Designing a nanobody against an ArsR/SmtB family transcription factor

The target, an ArsR/SmtB family transcription factor from the Terrabacteria group: MVTDDVFAVIAEATRRDILVSLRKGDKAVGELVQELEASQPTISKHLKVLPEADLVSMRAQGQKRYYTLNPKPLAGVASWLETFDVAS

The starting nanobody: EVQLVESGGGLVQPGGSLRLSCTASGMTDGIIAMGWYRQAPGNQRELAATIFFGGRTNYADSVKGRFTISRDKNTVYLQMNSLKPEDTAVYYCHLRLPRGIYDYPDYWGQGTQVTVSS

Modelled complex:
């Protein structure tokens, strides 16, 4: 069961950075560490949280784990923002 | 073609303030991070401040509490307060694009001179 609220999950800045990085293709932990200039323990911690809101999926390929963005849950956030008439 | 347009800089007395800006354009993909690195004569280029587009910021210890980086869409601003002579340097806007999409994901501006002198 995915129990975490999308809003709660995206409230943390590093998790938002990970989502931005994954926009352009799936990545392994090492690639995220390099691109985001963050520690591996920090990236790994957040990669355990993101799937709980269905924002990221993981697949194993050999000994590596690759993470892929699922943007579908962000539609609720986008709809909520539209109620405030903040369109660009 | 990716372009960085820098503005700001100049000569200021110690204790003064300056605001740098940098606007990125020409990308077809999202931005990972933008910020400034600085280089004084005879030194290596060093980080001053970075903002990641998810919101995380990173500052060199030497500027914490005095410099603030902020973002509005593809424009970033560096507010530099309480400037000291040791802040004198050329400040280069830095842009990071997604790795794996770009062969060369890091882009640099032409540099903006900041001089802190009485």
């Amino acid at each position: 069961m995915v129990t975490d609220d999308v809003f709660a999950v995206i409230a943390e800045a590093t998790r938002r950075d990970i989502l931005v990085s994954l926009r352009k293709g799936d990545k392994a932990v090492g690639e995220l560490v390099q691109e985001l200039e963050a520690s591996q323990p920090t990236i790994s911690k957040h990669l355990k949280v993101l799937p709980e809101a269905d924002l990221v999926s993981m697949r194993a390929q050999g000994q590596k784990r690759y993470y892929t963005l699922n943007p579908k849950p962000l539609a609720g956030v986008a709809s909520w923002l539209e109620t405030f008439d903040v369109a660009s | 073609e990716v372009q960085l347009v820098e503005s700001g800089g100049g000569l200021v007395q110690p204790g003064g303030s300056l605001r740098l800006s940098c606007t990125a354009s020409g990308m077809t993909d999202g931005i990972i991070a933008m910020g400034w690195y600085r280089q004084a004569p005879g030194n290596q280029r060093e980080l001053a401040a970075t903002i990641f587009f998810g919101g995380r910021t990173n500052y060199a210890d030497s500027v914490k509490g005095r410099f603030t980086i902020s973002r509005d869409k593809n424009t970033v601003y560096l507010q530099m307060n309480s400037l000291k002579p040791e802040d004198t340097a050329v400040y280069y806007c830095h842009l990071r694009l997604p790795r794996g999409i770009y062969d060369y994901p890091d882009y640099w501006g032409q540099g903006t001179q900041v001089t802190v002198s009485s």

The site comprises the target's helical residues A13, T14, R16, D17, V20, S21, R23, E31 and Q34 to L36, with loop residues K24 to K27, E37 and A38. All three of the nanobody's binding loops, CDR1 to CDR3, reach it. Numbering runs sequentially along each chain rather than by an antibody scheme.

All structures and binding effects here come from computation, not measurement. Each round edits the best nanobody so far, called the reference.

Problem 1. Estimate whether D29Y in CDR1 with G54Y in CDR2 improves, impairs, or maintains binding.

Solution. It likely impairs binding greatly. In the reference, D29 forms a salt bridge with target K24, and the G54 backbone hydrogen-bonds to target R16 and D17. The variant cannot be placed reliably. Tyrosine may crowd the helix, but either edit could be responsible.

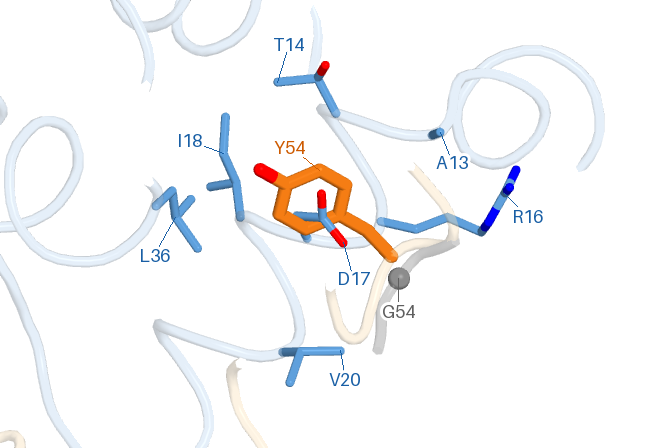
G54Y laid onto the reference pose near target R16 and D17, with the old side chain gray, the new one orange and target residues blue. These views use one predicted model apiece and draw its polar contacts as dashes; only those that persist from model to model count as bonds in the text.

Problem 2. Determine whether D29N with R56Y in CDR2 retains, exceeds, or falls short of the reference's binding.

Solution. It is predicted to fall far short, with no dependable pose. Binder R56 normally pairs with target D17 and hydrogen-bonds to the target's L36 backbone. Both edits remove a charge used in a salt bridge, which plausibly explains the loss.

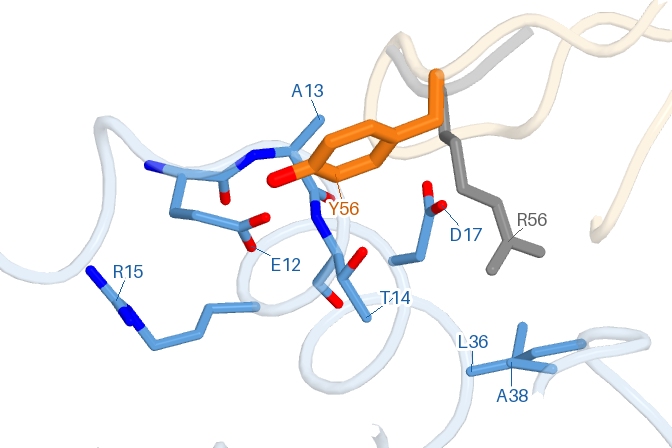
R56Y overlaid on the reference pose near target D17 and L36.

Problem 3. Is R99I in CDR3 expected to be affinity-enhancing or affinity-reducing?

Solution. It is expected to be neither, so the reference stays. Isoleucine keeps arginine's packing against target Q34 and its backbone hydrogen bond to target E35, and adds packing against E35. The positive charge appears dispensable.

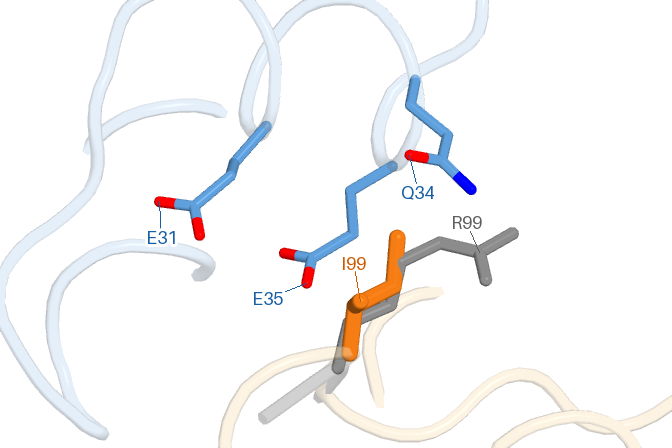
R99I beside target E31, Q34 and E35.

Problem 4. Estimate whether L97G in CDR3 improves, impairs, or maintains binding.

Solution. It likely improves binding and is carried forward. Leucine and glycine alike only graze target E35. The gains lie elsewhere: the backbones of binder D29 and I31 now hydrogen-bond to target R23, and binder R56 rests against target A13. Perhaps the small, flexible glycine lets the loops settle differently.

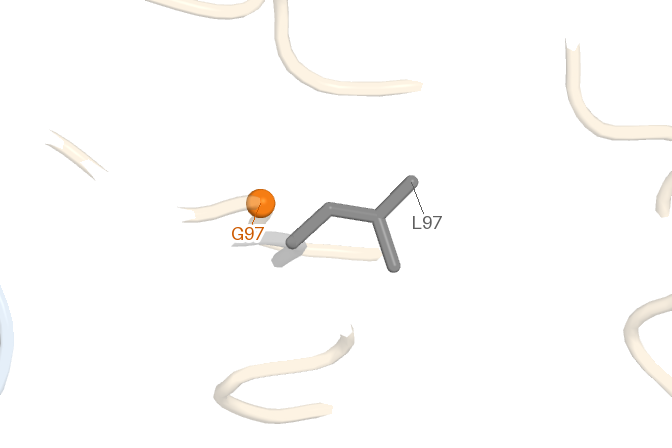
L97G, with no target residue near enough to be drawn.

Problem 5. Determine whether P98D with G100R, both in CDR3, retains, exceeds, or falls short of the reference's binding.

Solution. It is predicted to exceed the reference, and replaces it. Binder D98 keeps proline's contact with target K24 and adds a salt bridge to K27, though it sits near the target's like-charged E35. Where G100 only brushes target E31, R100 forms a salt bridge with it, lies against target K24 and hydrogen-bonds to the target's D26 backbone. Binder I101 also meets K24.

Matching this patch's mixed charges seems to outweigh the losses: binder D29's bond to target R23, and binder R56's packing against target T14 and D17. The credit belongs to the pair.

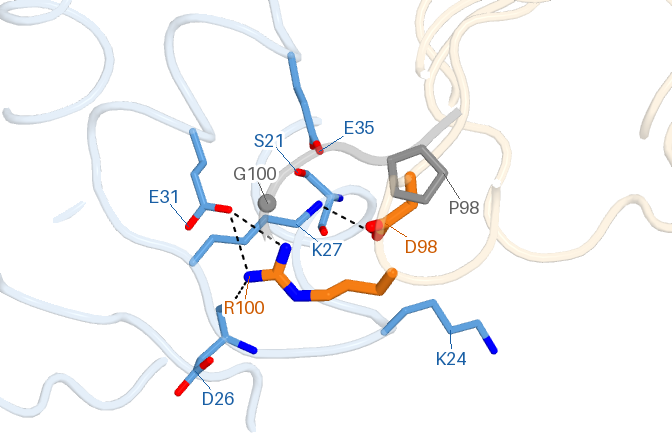
P98D and G100R among target K24, D26, K27, E31 and E35.

Problem 6. Is F52G in CDR2 with D98S expected to enhance or reduce affinity?

Solution. It is expected to reduce it sharply, and no reliable complex emerges. Glycine removes the ring that lies against target D17, L36 and E37, while serine cannot keep the salt bridge to target K27. Either loss could matter.

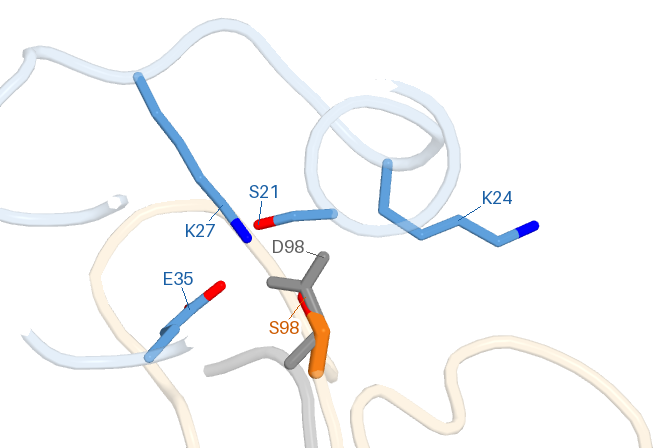
D98S superimposed on the reference pose near target K24, K27 and E35.

Problem 7. Estimate whether D29T improves, impairs, or maintains binding.

Solution. It likely impairs binding. Aspartate's packing and salt bridge with target K24 give way to a hydrogen bond. A neutral hydroxyl appears to be a poorer partner for this lysine than a carboxylate.

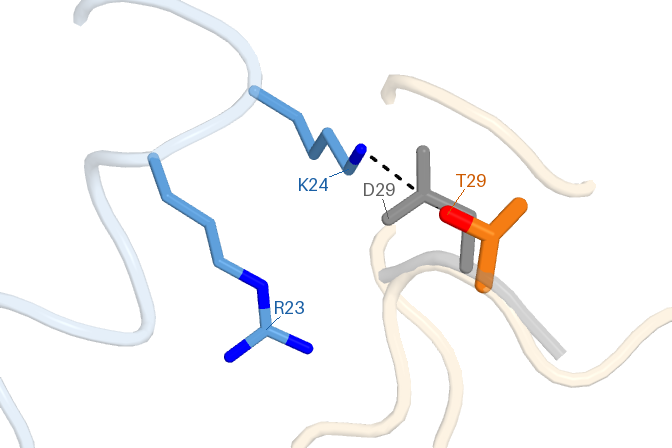
D29T beside target R23 and K24.

Problem 8. Determine whether G30A in CDR1 with R99I retains, exceeds, or falls short of the reference's binding.

Solution. It exceeds it in the prediction, and both edits are kept. G30 only skims target R23 and K24, whereas alanine packs against K24. R99 by now scarcely reaches target E35, whereas I99 hydrogen-bonds to it through the backbone and rests on target K27 and E31. Binder D29 regains its bond to target R23.

The nonpolar groups probably suit the carbon stems of these charged residues. R99I alone makes little difference in round 3, but its neighbours have since changed, so G30A cannot take sole credit.

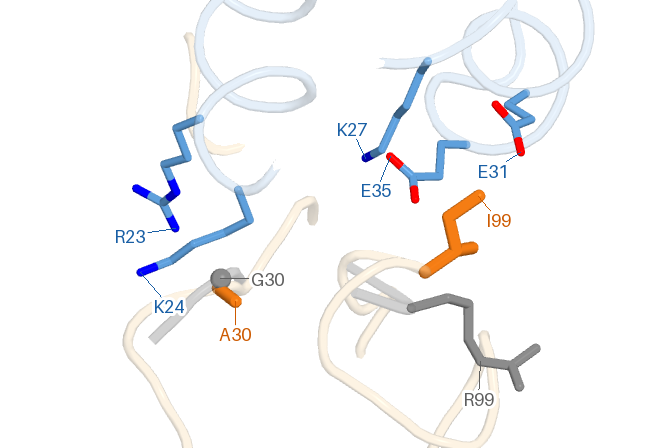
G30A and R99I with target R23, K24, K27, E31 and E35.

Problem 9. Is D29E with I99F expected to be affinity-enhancing or affinity-reducing?

Solution. It is expected to be strongly reducing. Binder E29 keeps the salt bridge to target K24 and packs against it, but loses the backbone bond to target R23. F99 keeps its backbone bond to target E35, while its packing shifts from target K27 and E31 to Q34 and E35. The larger side chains may fit less well, though these changes hardly explain so large a drop.

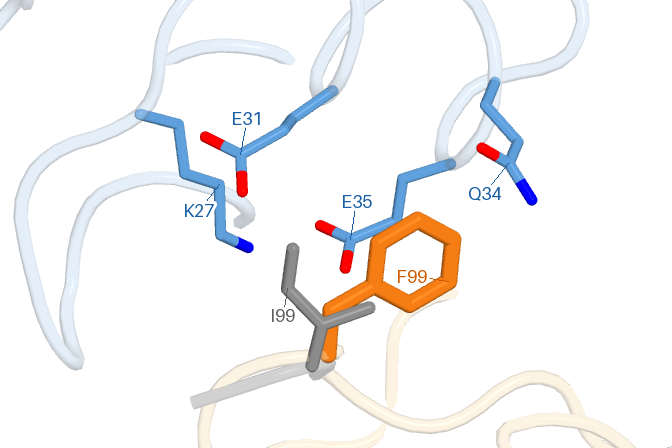
I99F near target K27, E31, Q34 and E35.

Problem 10. Estimate whether G54D with G55Y, both in CDR2, improves, impairs, or maintains binding.

Solution. It likely impairs binding severely, leaving the pose uncertain. Both glycines hydrogen-bond to target D17 through their backbones, and G54 also to target R16. Side chains may obstruct this close approach, and the new aspartate may repel D17.

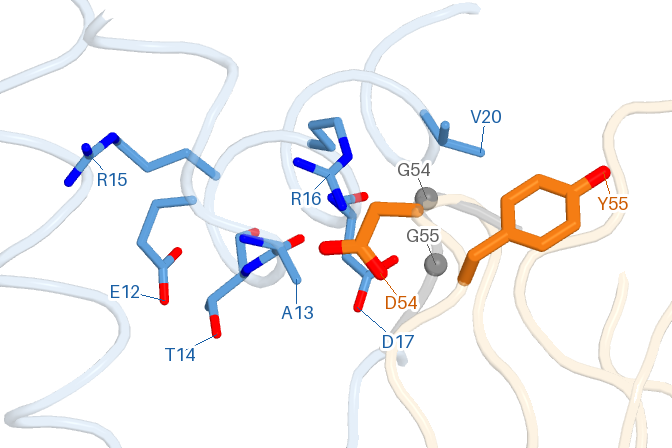
G54D and G55Y placed on the reference pose near target R16 and D17.

Problem 11. Determine whether G54Q with R100G retains, exceeds, or falls short of the reference's binding.

Solution. Its predicted binding falls far short, with no trustworthy placement. Glutamine adds bulk beside target R16 and D17, while glycine removes the arginine that engages target K24, D26, K27 and E31. The effects cannot be separated.

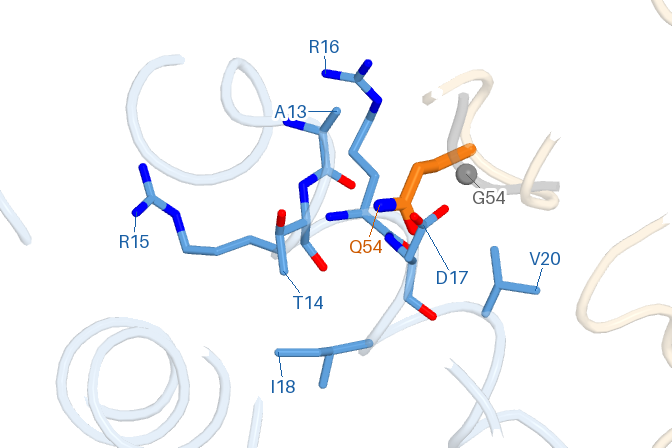
G54Q overlaid on the reference pose near target R16, D17 and V20.

Problem 12. Is I32T in CDR1 with F52V expected to enhance or reduce affinity?

Solution. A large reduction is expected, and the model finds no convincing pose. In the reference, I32 lies against target S21 and E35, and F52 against target D17, L36 and E37. Polar threonine and short valine probably cover this surface poorly.

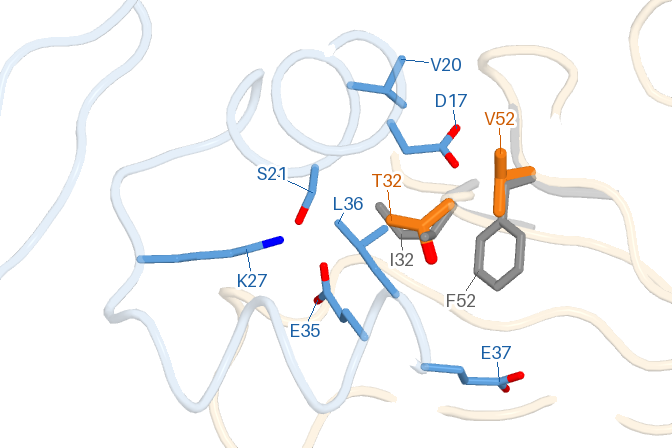
I32T and F52V laid onto the reference pose near target D17, S21, E35, L36 and E37.

Problem 13. Estimate whether I31V in CDR1 with F52M improves, impairs, or maintains binding.

Solution. It likely impairs binding greatly, again without a reliable pose. Binder I31 bonds to target R23 through its backbone, which valine could also do. Suspicion therefore falls on trading the flat F52 ring for flexible methionine, although that edit is not isolated.

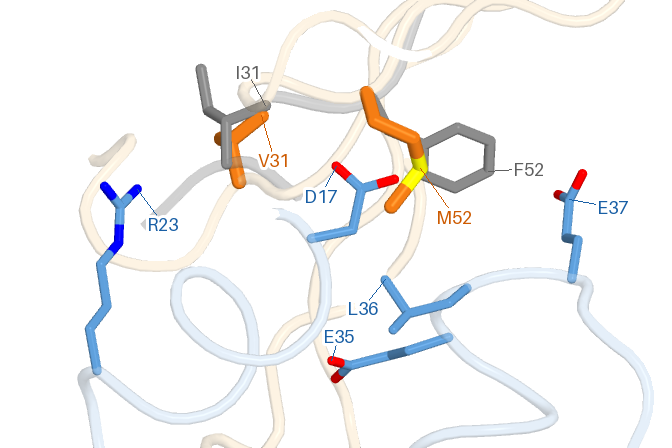
I31V and F52M superimposed on the reference pose near target D17, R23, L36 and E37.

Problem 14. Determine whether G97L with R100G retains, exceeds, or falls short of the reference's binding.

Solution. It is computed to fall far short and cannot be positioned with confidence. Both edits restore starting residues. Position 97 hardly meets the target, but leucine may undo the indirect gain of round 4, while losing R100 removes its packing and its salt bridge with target E31.

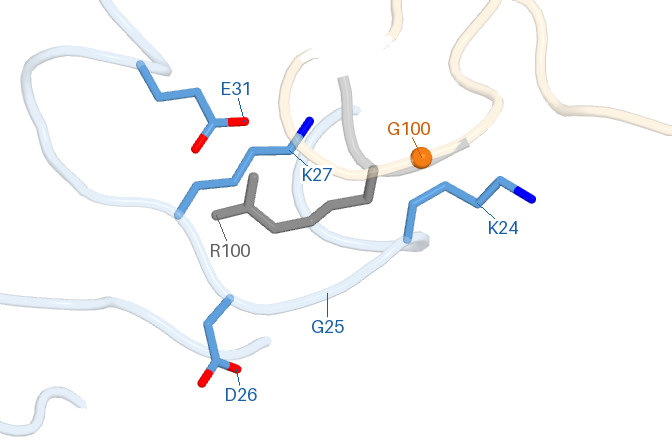
R100G beside target K24, D26, K27 and E31.

Problem 15. Is I101W in CDR3 expected to be affinity-enhancing or affinity-reducing?

Solution. It is expected to be strongly reducing. Isoleucine rests against target K24, and this edit alone leaves no dependable pose. With other binder residues gathered around that lysine, there may be no room for tryptophan.

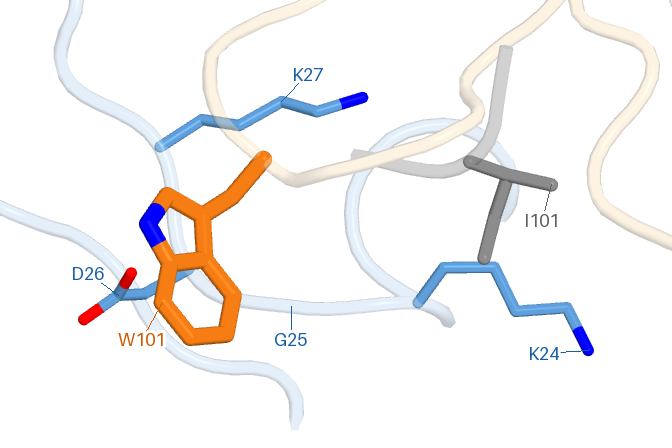
I101W placed on the reference pose near target K24, G25, D26 and K27.

Problem 16. Estimate whether I32L with I99P improves, impairs, or maintains binding.

Solution. It likely impairs binding. L32 keeps the contacts with target S21 and E35 and adds V20. P99 touches target E35 but loses the backbone bond to it, along with the packing against target K27 and E31. The contacts point toward proline as the cause.

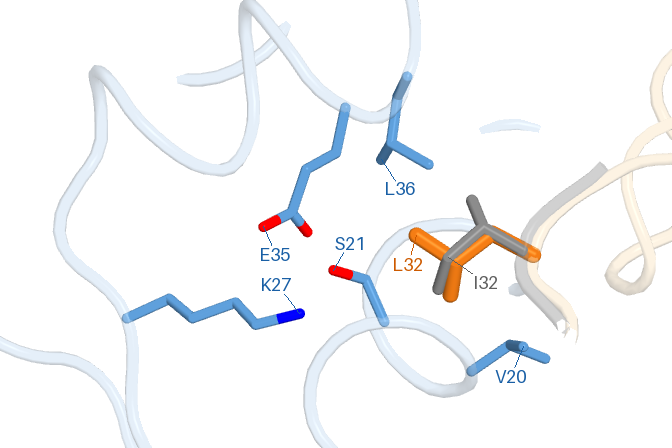
I32L beside target V20, S21 and E35.

Problem 17. Determine whether I99P alone retains, exceeds, or falls short of the reference's binding.

Solution. It is predicted to fall short, so proline suffices for a loss. The same contacts disappear at position 99, and binder I32 also leaves target S21. Proline has no backbone NH to donate, which probably explains the missing bond to target E35.

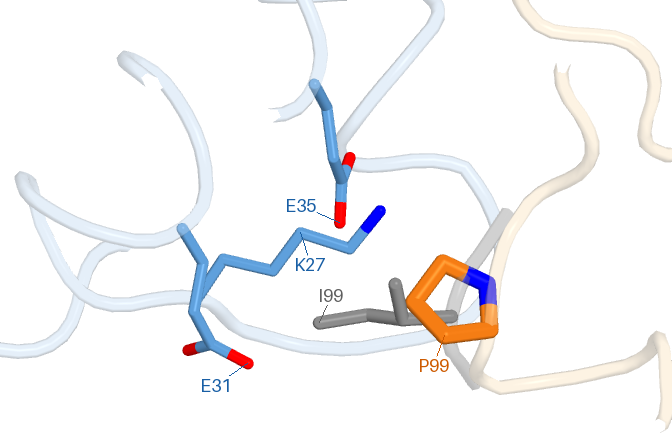
I99P near target K27, E31 and E35.

Problem 18. Is G54S expected to enhance or reduce affinity?

Solution. It is expected to reduce it. Serine packs against target A13 and R16 and bonds to target D17 through both backbone and side chain. Binder T50 gains packing and a hydrogen bond with target E37, and binder F53 meets target V20. However, the backbone bonds from position 54 to target R16 and from G55 to target D17 vanish, as does binder D29's salt bridge with target K24. Even a small side chain seems to shift the nanobody off more valuable contacts.

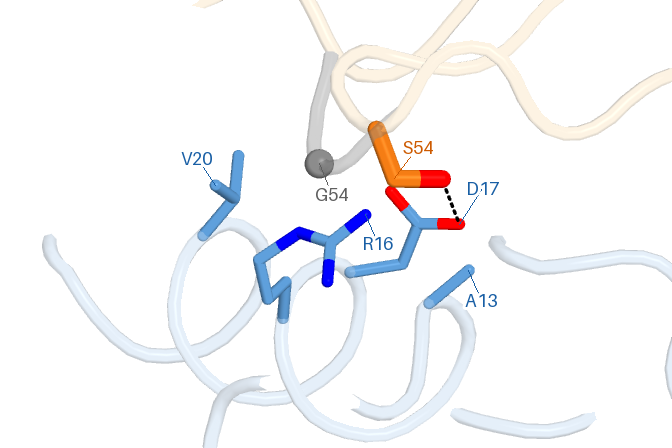
G54S among target A13, R16, D17 and V20.

Problem 19. Estimate whether G54W with R96Q in CDR3 improves, impairs, or maintains binding.

Solution. It likely impairs binding severely, with no credible pose. In the reference, R96 forms a salt bridge with target E37 and hydrogen-bonds to the backbone of target Q34 and E35. Glutamine lacks that charge and reach, and tryptophan probably crowds the helix. Either could account for the result.

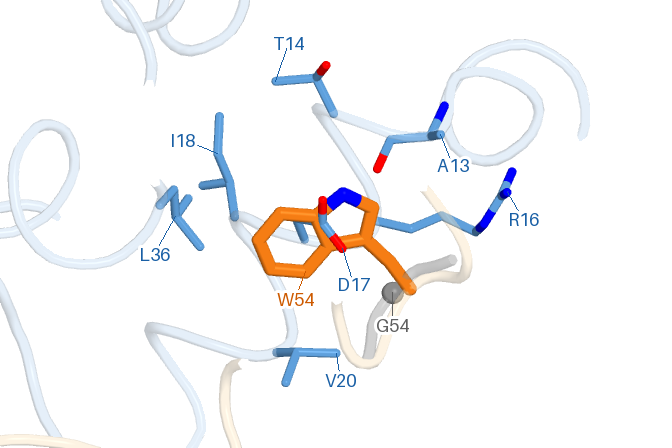
G54W overlaid on the reference pose near target R16, D17 and V20.

The best design is the reference from round 8, carrying G30A, L97G, P98D, R99I and G100R. Its predicted binding is far better than that of the starting nanobody, and its interface is modelled with confidence.

Its sequence: EVQLVESGGGLVQPGGSLRLSCTASGMTDAIIAMGWYRQAPGNQRELAATIFFGGRTNYADSVKGRFTISRDKNTVYLQMNSLKPEDTAVYYCHLRGDIRIYDYPDYWGQGTQVTVSS

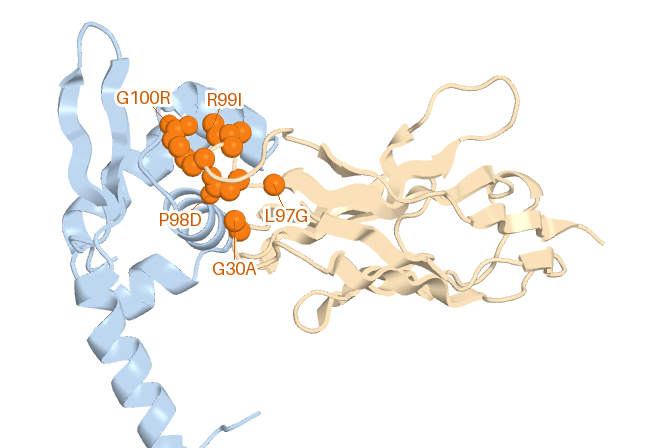
The whole final complex, with the target pale blue, the binder pale orange and the side chains that differ from the start as orange spheres.

What, then, does this target want from a binder? The predictions favor matched charges: binder D29 against target K24, R56 against target D17, R96 against target E37, D98 against target K27, and R100 against target E31. Around these they favor modest nonpolar side chains at binder A30, I32, I99 and I101, and an aromatic ring at F52. They also favor glycine at binder positions 54 and 55, where the backbone meets the helix, and at 97, where the benefit seems indirect, along with backbone bonds from binder D29 and I31 to target R23. Many of these preferences rest on paired edits, with the most direct evidence at positions 29, 54, 97, 99 and 101.

The predictions argue against a side chain at binder position 54, proline at 99, tryptophan at 101, and giving up the F52 ring or the salt bridges, even when new contacts appear in exchange.